Editing a minibinder against a bacterial CBS domain-containing protein

Target sequence: MELKEIMKSPVITVNKDATIKECGDILEKHVINGAPVVDDDRVVGVITRADIFKSILPRYPEIFKDERSLSNLEYIKERISKVTRLKVTEVMGSPAMTLDQDTPVCKAGSILILRKIKQMPIMKDDQLVGIVTLTDIFRFVMKTAGQN

Starting binder, 75 residues: SKEERLAALEKQFNELAAEMLSIHREAKKALKENAGKSPEVLARINAAFRSLYDDASEKLVDILELIVDVEAEEQ

This is the structural model for those sequences.
């Protein structure tokens, strides 16, 4: 069983020049948790809702400068406003890790778990042809294991 | 109810946020107590606390995602 048999296609993408606000609107509109970020037709990264939320929280060095950043939800709301104006390239996971569509599903699952990747763009040669999530792989694995 | 679920998630958010602040306070204390040590030792101490902080932050992100999902639900 290979990724091309379980991947989602066609894939919704986000342009590298999009803002986080625009990205969030795309994710919400299509009811998806993440998308490949593209420069023309080249995948340059992956952006997820988790990446966006992670960028709103103060990073470890920032907390040393201002403990208020975690003190209440009002401060989080303030950070949301600032983050939504950033470009997706400032928040996304990069460089983009991709897998070929002929990759075995179990191998892909191991890679995603080991690398802590939730979403993976799927390529045929240099062309983006799909996307797979760790949830998609897990669902497939559990379905086939339960049939035994 | 939706309100009860949101209240529970907000409680978990506050608990994780407090944990992250505690990790930060412990990092400051450890770096101060070891201020006379080599830069290599200090870097290792800081990296360990950063790892703990980042792990807690990942859990907090999961809670925020759940809060947004529950707020967006039908009912």
């Amino acid at each position: 069983m290979e990724l091309k048999e379980i991947m989602k296609s066609p894939v919704i993408t986000v342009n590298k020049d999009a803002t986080i606000k625009e990205c969030g609107d795309i994710l919400e509109k299509h009811v998806i948790n993440g998308a490949p970020v593209v420069d023309d037709d080249r995948v340059v990264g992956v952006i997820t809702r988790a990446d966006i939320f992670k960028s709103i929280l103060p990073r470890y060095p920032e907390i040393f400068k201002d403990e208020r950043s975690l003190s209440n939800l009002e401060y989080i709301k303030e950070r949301i406003s600032k983050v939504t104006r950033l470009k997706v390239t400032e928040v996304m996971g990069s460089p983009a890790m991709t897998l070929d569509q002929d990759t075995p599903v179990c191998k892909a699952g191991s890679i995603l778990i080991l690398r802590k990747i939730k979403q993976m763009p799927i390529m045929k040669d240099d062309q983006l042809v799909g996307i797979v999530t760790l949830t998609d792989i897990f669902r497939f694995v559990m379905k086939t294991a339960g049939q035994n | 109810s939706k309100e009860e679920r949101l209240a529970a998630l907000e409680k978990q958010f506050n608990e994780l946020a407090a944990e992250m602040l505690s990790i930060h306070r412990e990092a400051k204390k450890a770096l101060k107590e070891n201020a006379g040590k080599s830069p290599e030792v200090l870097a290792r101490i800081n990296a360990a606390f950063r790892s703990l902080y980042d792990d807690a932050s990942e859990k907090l992100v999961d809670i925020l995602e759940l809060i947004v999902d529950v707020e967006a639900e039908e009912q």

The binder began with two helices on the site. Helix 1 lay against target I63, F64, E67, L70 and L73, while helix 2 ran from target Y60 past the L57–R59 loop to the helix bearing R49, A50, F53 and K54. All structures and binding effects were computed, and none was measured.

Step 1. K28S/N46R/R50L replaced a lysine that touched target F64 and paired with E67, and two residues against target Y60. With these edits, the modelled complex seemed more loosely bound than the start. No reliable pose emerged, so the loss of those contacts was only a possible cause.

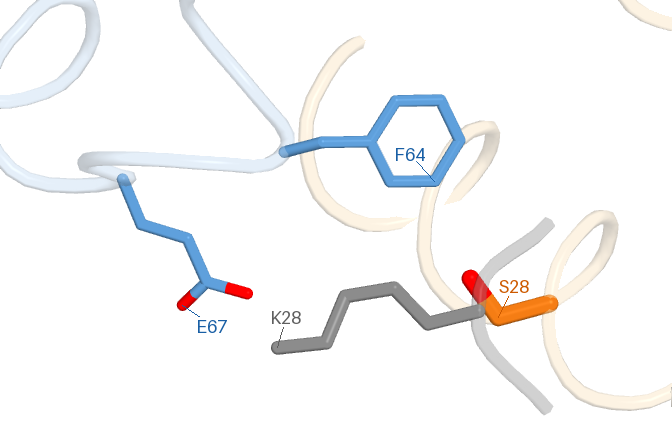
K28S beside target F64 and E67, with the old side chain gray, the new one orange and target residues blue. Dashes in these pictures mark polar contacts in a single prediction; the text counts only contacts that most of the models share.

Step 2. F49Y/S57A/D69N changed helix 2 where it rested on target Y60, grazed L57 and formed a salt bridge with R49. The predicted effect was much weaker binding. The binder could not be placed with confidence, though neutralizing D69 would have removed its charge pairing.

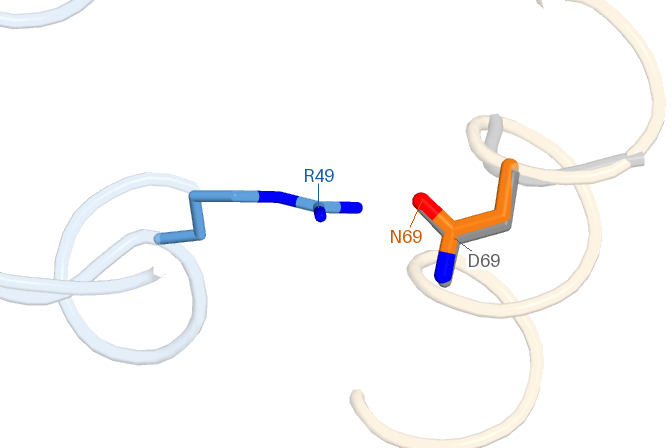
D69N near target R49, with the variant laid onto the earlier design's pose.

Step 3. H24Y/K28E/Y53E altered both partners of target E67, plus a tyrosine that hydrogen-bonded to the target's P58 backbone and lay against R59, Y60 and I63. Predicted binding worsened, and the pose was uncertain. Glutamate at 28 may have repelled target E67, and at 53 it offered no ring for packing.

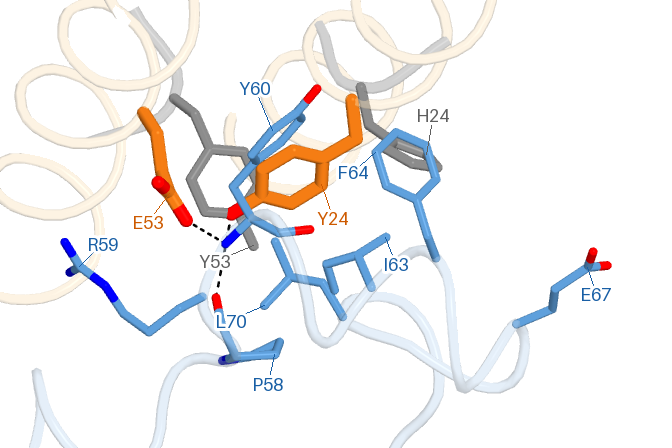
Y53E and H24Y with target P58, R59, Y60, I63, F64 and E67.

Step 4. H24L/F49Y/L60D replaced the histidine against target I63, F64 and E67, the phenylalanine on target Y60 and the leucine on target L57. Under these edits, the interface was expected to become far weaker. No dependable pose resulted; a charge at the hydrophobic position 60 was one plausible cost.

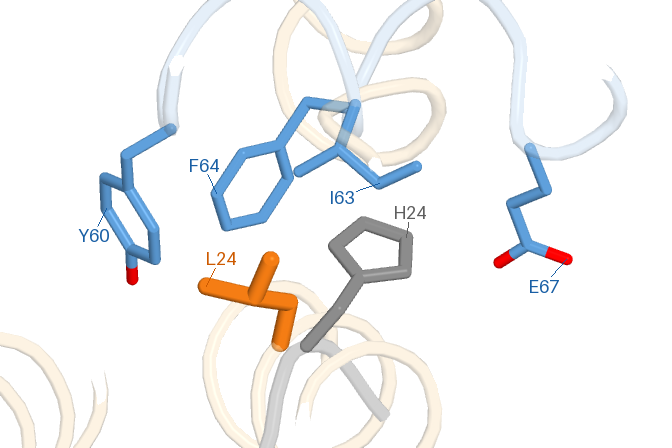
H24L laid onto the earlier design's pose, near target Y60, I63, F64 and E67.

Step 5. A17V/H24P/A72W changed an alanine grazing target L70, the same histidine, and an alanine with no lasting contact. The predicted outcome was a large gain of affinity, and this became the running best. Binder W72 reached target E28, V31, I32 and R49, and V17 settled on target L70. P24 kept target I63 and F64 without the histidine's hydrogen bond, while binder R25 replaced K28 as the salt-bridge partner of target E67. The surface newly covered by tryptophan probably helped, although no edit was tested alone.

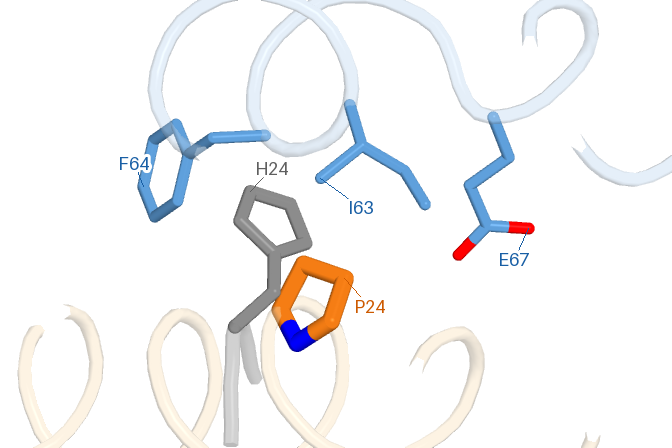
H24P beside target I63, F64 and E67.

Step 6. A27F/W72Y enlarged an alanine on target F64 and exchanged the tryptophan lying on target E28, V31, I32 and R49. Following these edits, the binder was predicted to bind much more weakly. F27 still met target F64, but Y72 held no stable contact, and several helix 1 contacts disappeared. Tyrosine may have been too small to span the patch.

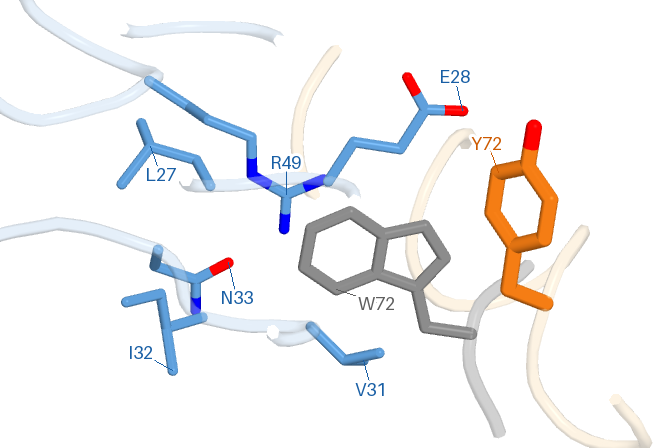
W72Y with target L27, E28, V31, I32, N33 and R49.

Step 7. Y53Q/L60I/E65Y replaced the tyrosine on the target loop, the leucine on target L57, and a glutamate that touched target A50 and F53 and paired with K118. The modelled complex seemed far more loosely bound and had no trustworthy pose. Losing both the ring at 53 and a salt bridge could have contributed.

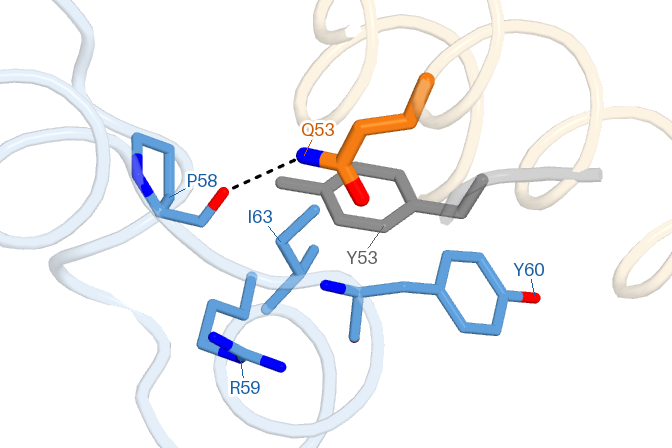
Y53Q beside target P58, R59, Y60 and I63.

Step 8. K28R/L31E/L64F changed two residues on target F64 and a leucine on target F53. The expected effect was weaker binding. The new phenylalanine added target R49 and A50, and R28 took over the bridge to target E67 from binder R25. E31, however, only brushed target F64, suggesting that a carboxylate covered that ring less well than leucine.

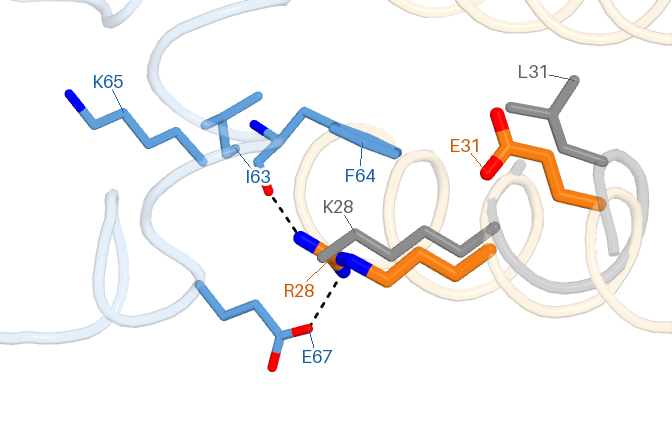
K28R and L31E near target I63, F64, K65 and E67.

Step 9. N46Y/L64Y replaced an asparagine hydrogen-bonded to target Y60 and the leucine on target F53. Predicted binding improved, and both edits entered the running best. Y46 lay against target Y60 and F64, and Y64 against target R49, A50 and F53. Broader aromatic packing apparently outweighed the lost hydrogen bond, though each edit's share was unknown.

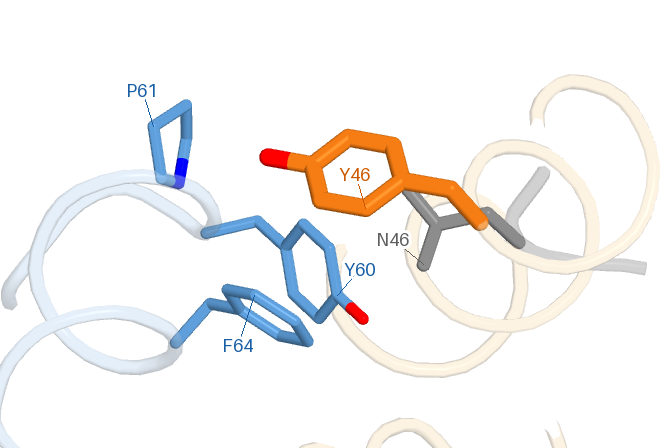
N46Y with target Y60, P61 and F64.

Step 10. L21K/R50W/Y64A altered a leucine on target L70 and S71, an arginine on target Y60, and the tyrosine over target R49, A50 and F53. The computed interface became much weaker. K21 kept its neighbours and W50 added target P61, but A64 retained only target F53. Lost bulk at 64 and a charge beside target L70 were both plausible penalties.

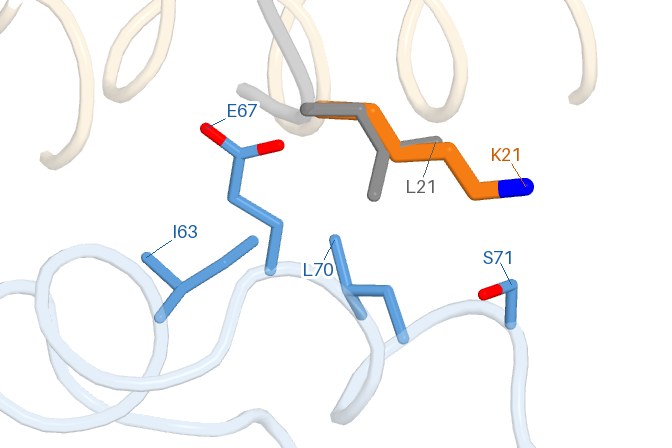
L21K near target I63, E67, L70 and S71.

Step 11. F49H/R50E changed two neighbours of target Y60, the first grazing it and the second resting on it. The prediction was essentially no change in affinity, and the running best stood. Both contacts persisted, suggesting that position 50 did not need a positive charge.

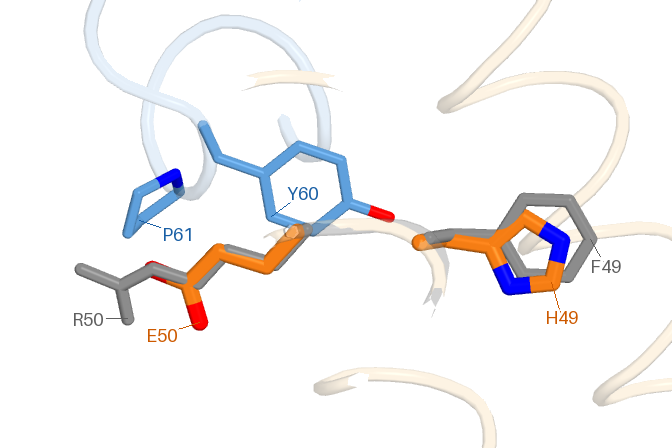
R50E and F49H beside target Y60 and P61.

Step 12. F13I/F49D/D69Q replaced residues that respectively leaned on target F53, skimmed Y60 and hydrogen-bonded to N33. Following these edits, the binder was expected to bind more weakly. I13 lost contact, D49 stayed marginal, and Q69 merely brushed target T135. The shorter reach at 13 or the missing hydrogen bond may have been responsible.

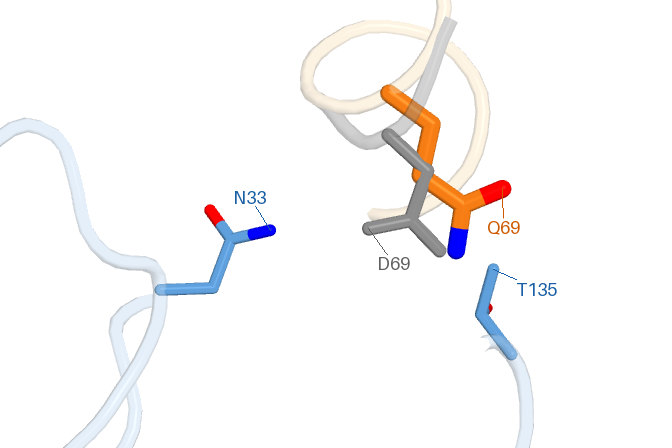
D69Q with target N33 and T135.

Step 13. A27M/D54Q/L60S changed the alanine on target F64, an aspartate grazing target Y60, and the leucine on target F53 and L57. With these edits, the modelled complex seemed much more loosely bound. Its pose was unresolved, leaving crowding at 27 and lost hydrophobic packing at 60 as conjectures.

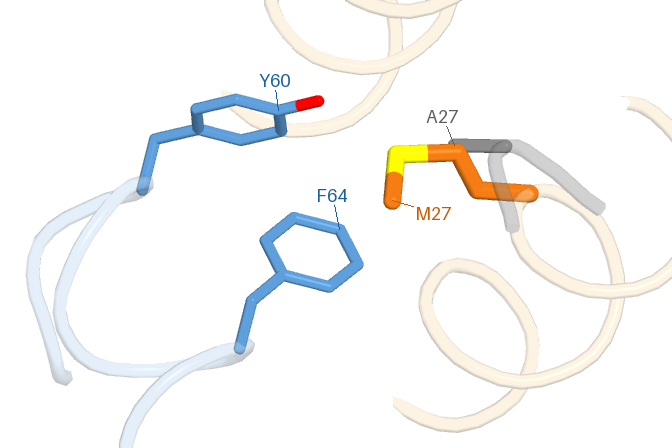
A27M beside target Y60 and F64.

Step 14. L21V/Y46L/D62G shortened the leucine on target L70 and S71, the tyrosine on target Y60 and F64, and an aspartate just reaching target K118. The predicted effect was weaker binding. V21 kept both partners, L46 kept only target F64, and G62 had none. Leaving target Y60 may have hurt, and glycine may have destabilized helix 2.

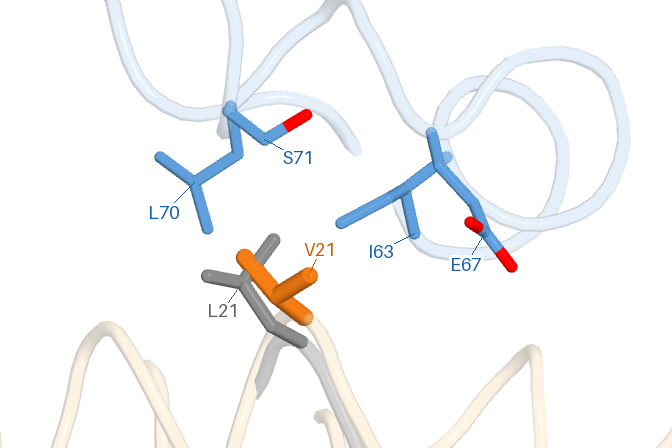
L21V near target I63, E67, L70 and S71.

Step 15. R50E/S57F/Y64L changed the arginine on target Y60, a serine grazing target L57, and the tyrosine over target R49, A50 and F53. Computed binding improved, making this the running best. F57 spread across target K54, L57, P58 and R59, and binder E58 gained a salt bridge to target K54. E50 stayed on target Y60, while L64 touched only target F53. The new ring seemed the likeliest contributor, although it was not isolated.

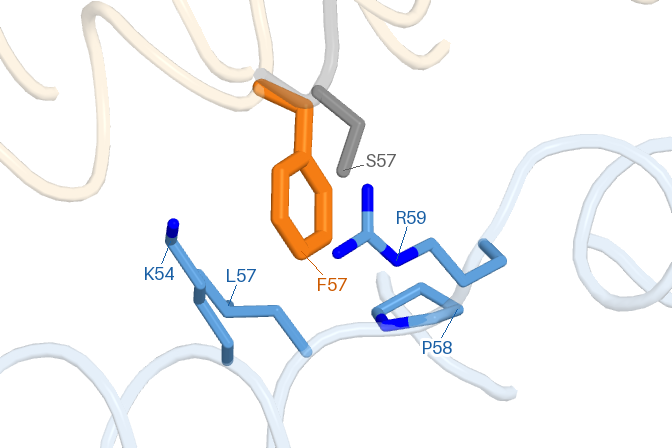
S57F with target K54, L57, P58 and R59.

Step 16. F49Y/F57S/L66A replaced the rings on target Y60 and on the target loop, plus a leucine outside the interface. Under these edits, the interface was predicted to weaken. Y49 and S57 made only glancing contact, A66 made none, and binder E58 lost its bridge to target K54. This was consistent with a useful role for phenylalanine at 57.

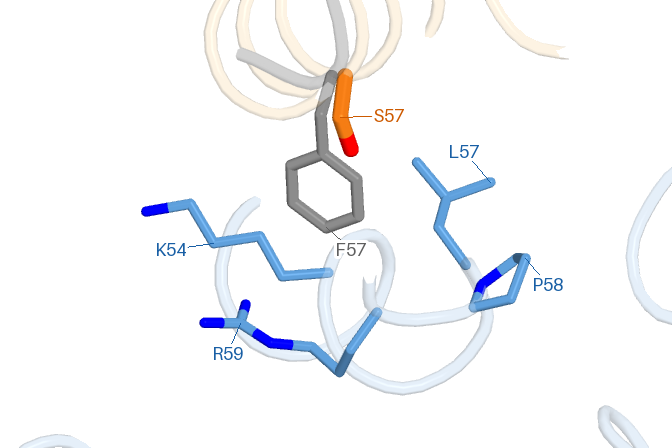
F57S beside target K54, L57, P58 and R59.

Step 17. R25S/F57I/V68T changed the arginine paired with target E67, the ring on the target loop, and a valine on target R49. The predicted outcome was a large loss of affinity. S25 lost contact, I57 reached only target L57, and T68 skimmed target N33 and R49. Binder K28 picked up target E67, but V17 and M20 left target L70, so thinner packing on both helices probably contributed.

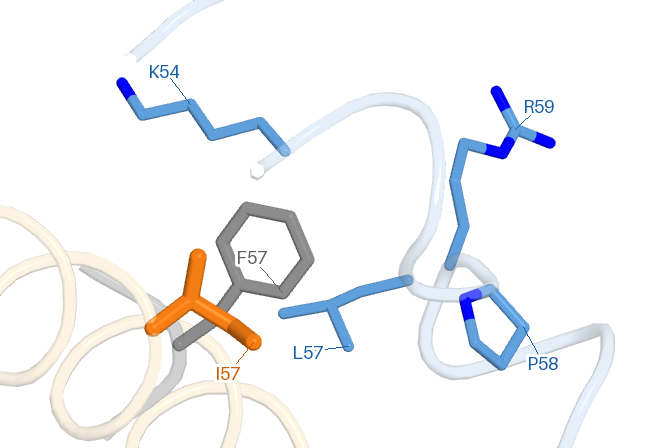
F57I near target K54, L57, P58 and R59.

The overall best came from step 15. It carried A17V/H24P/N46Y/R50E/S57F/A72W, had a confidently modelled interface, and was predicted to bind far more strongly than the start.

Final binder: SKEERLAALEKQFNELVAEMLSIPREAKKALKENAGKSPEVLARIYAAFESLYDDAFEKLVDILELIVDVEWEEQ

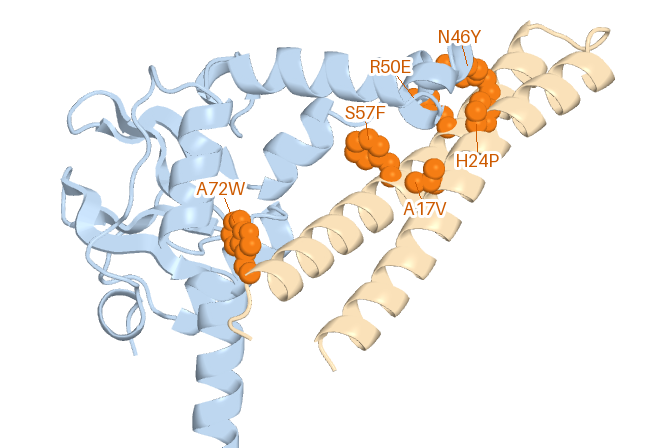
The final complex, with the target pale blue, the binder pale orange and side chains that differ from the start as orange spheres.

Because edits always came in groups, the preferences of single positions remained inferences. The predictions favored large aromatic side chains along binder helix 2: tyrosine at 46 against target Y60 and F64, tyrosine at 53 and phenylalanine at 57 on the target's L57–R59 loop, and tryptophan at 72 on target L27, E28, V31 and R49. Between them, hydrophobic binder residues 60, 61 and 64 covered target L57 and F53, while acids at 58 and 69 paired with target K54 and R49. Position 50 accepted either charge.

On helix 1, the predictions favored nonpolar residues at 17, 20 and 21 around target L70, proline at 24, alanine at 27 and leucine at 31 around target F64, and arginine at 25 facing target E67. They disfavored designs that put a charge at binder positions 21, 31 or 60, added bulk at 27, cut 64 down to alanine, or shrank the aromatic side chains at 46, 53, 57 or 72.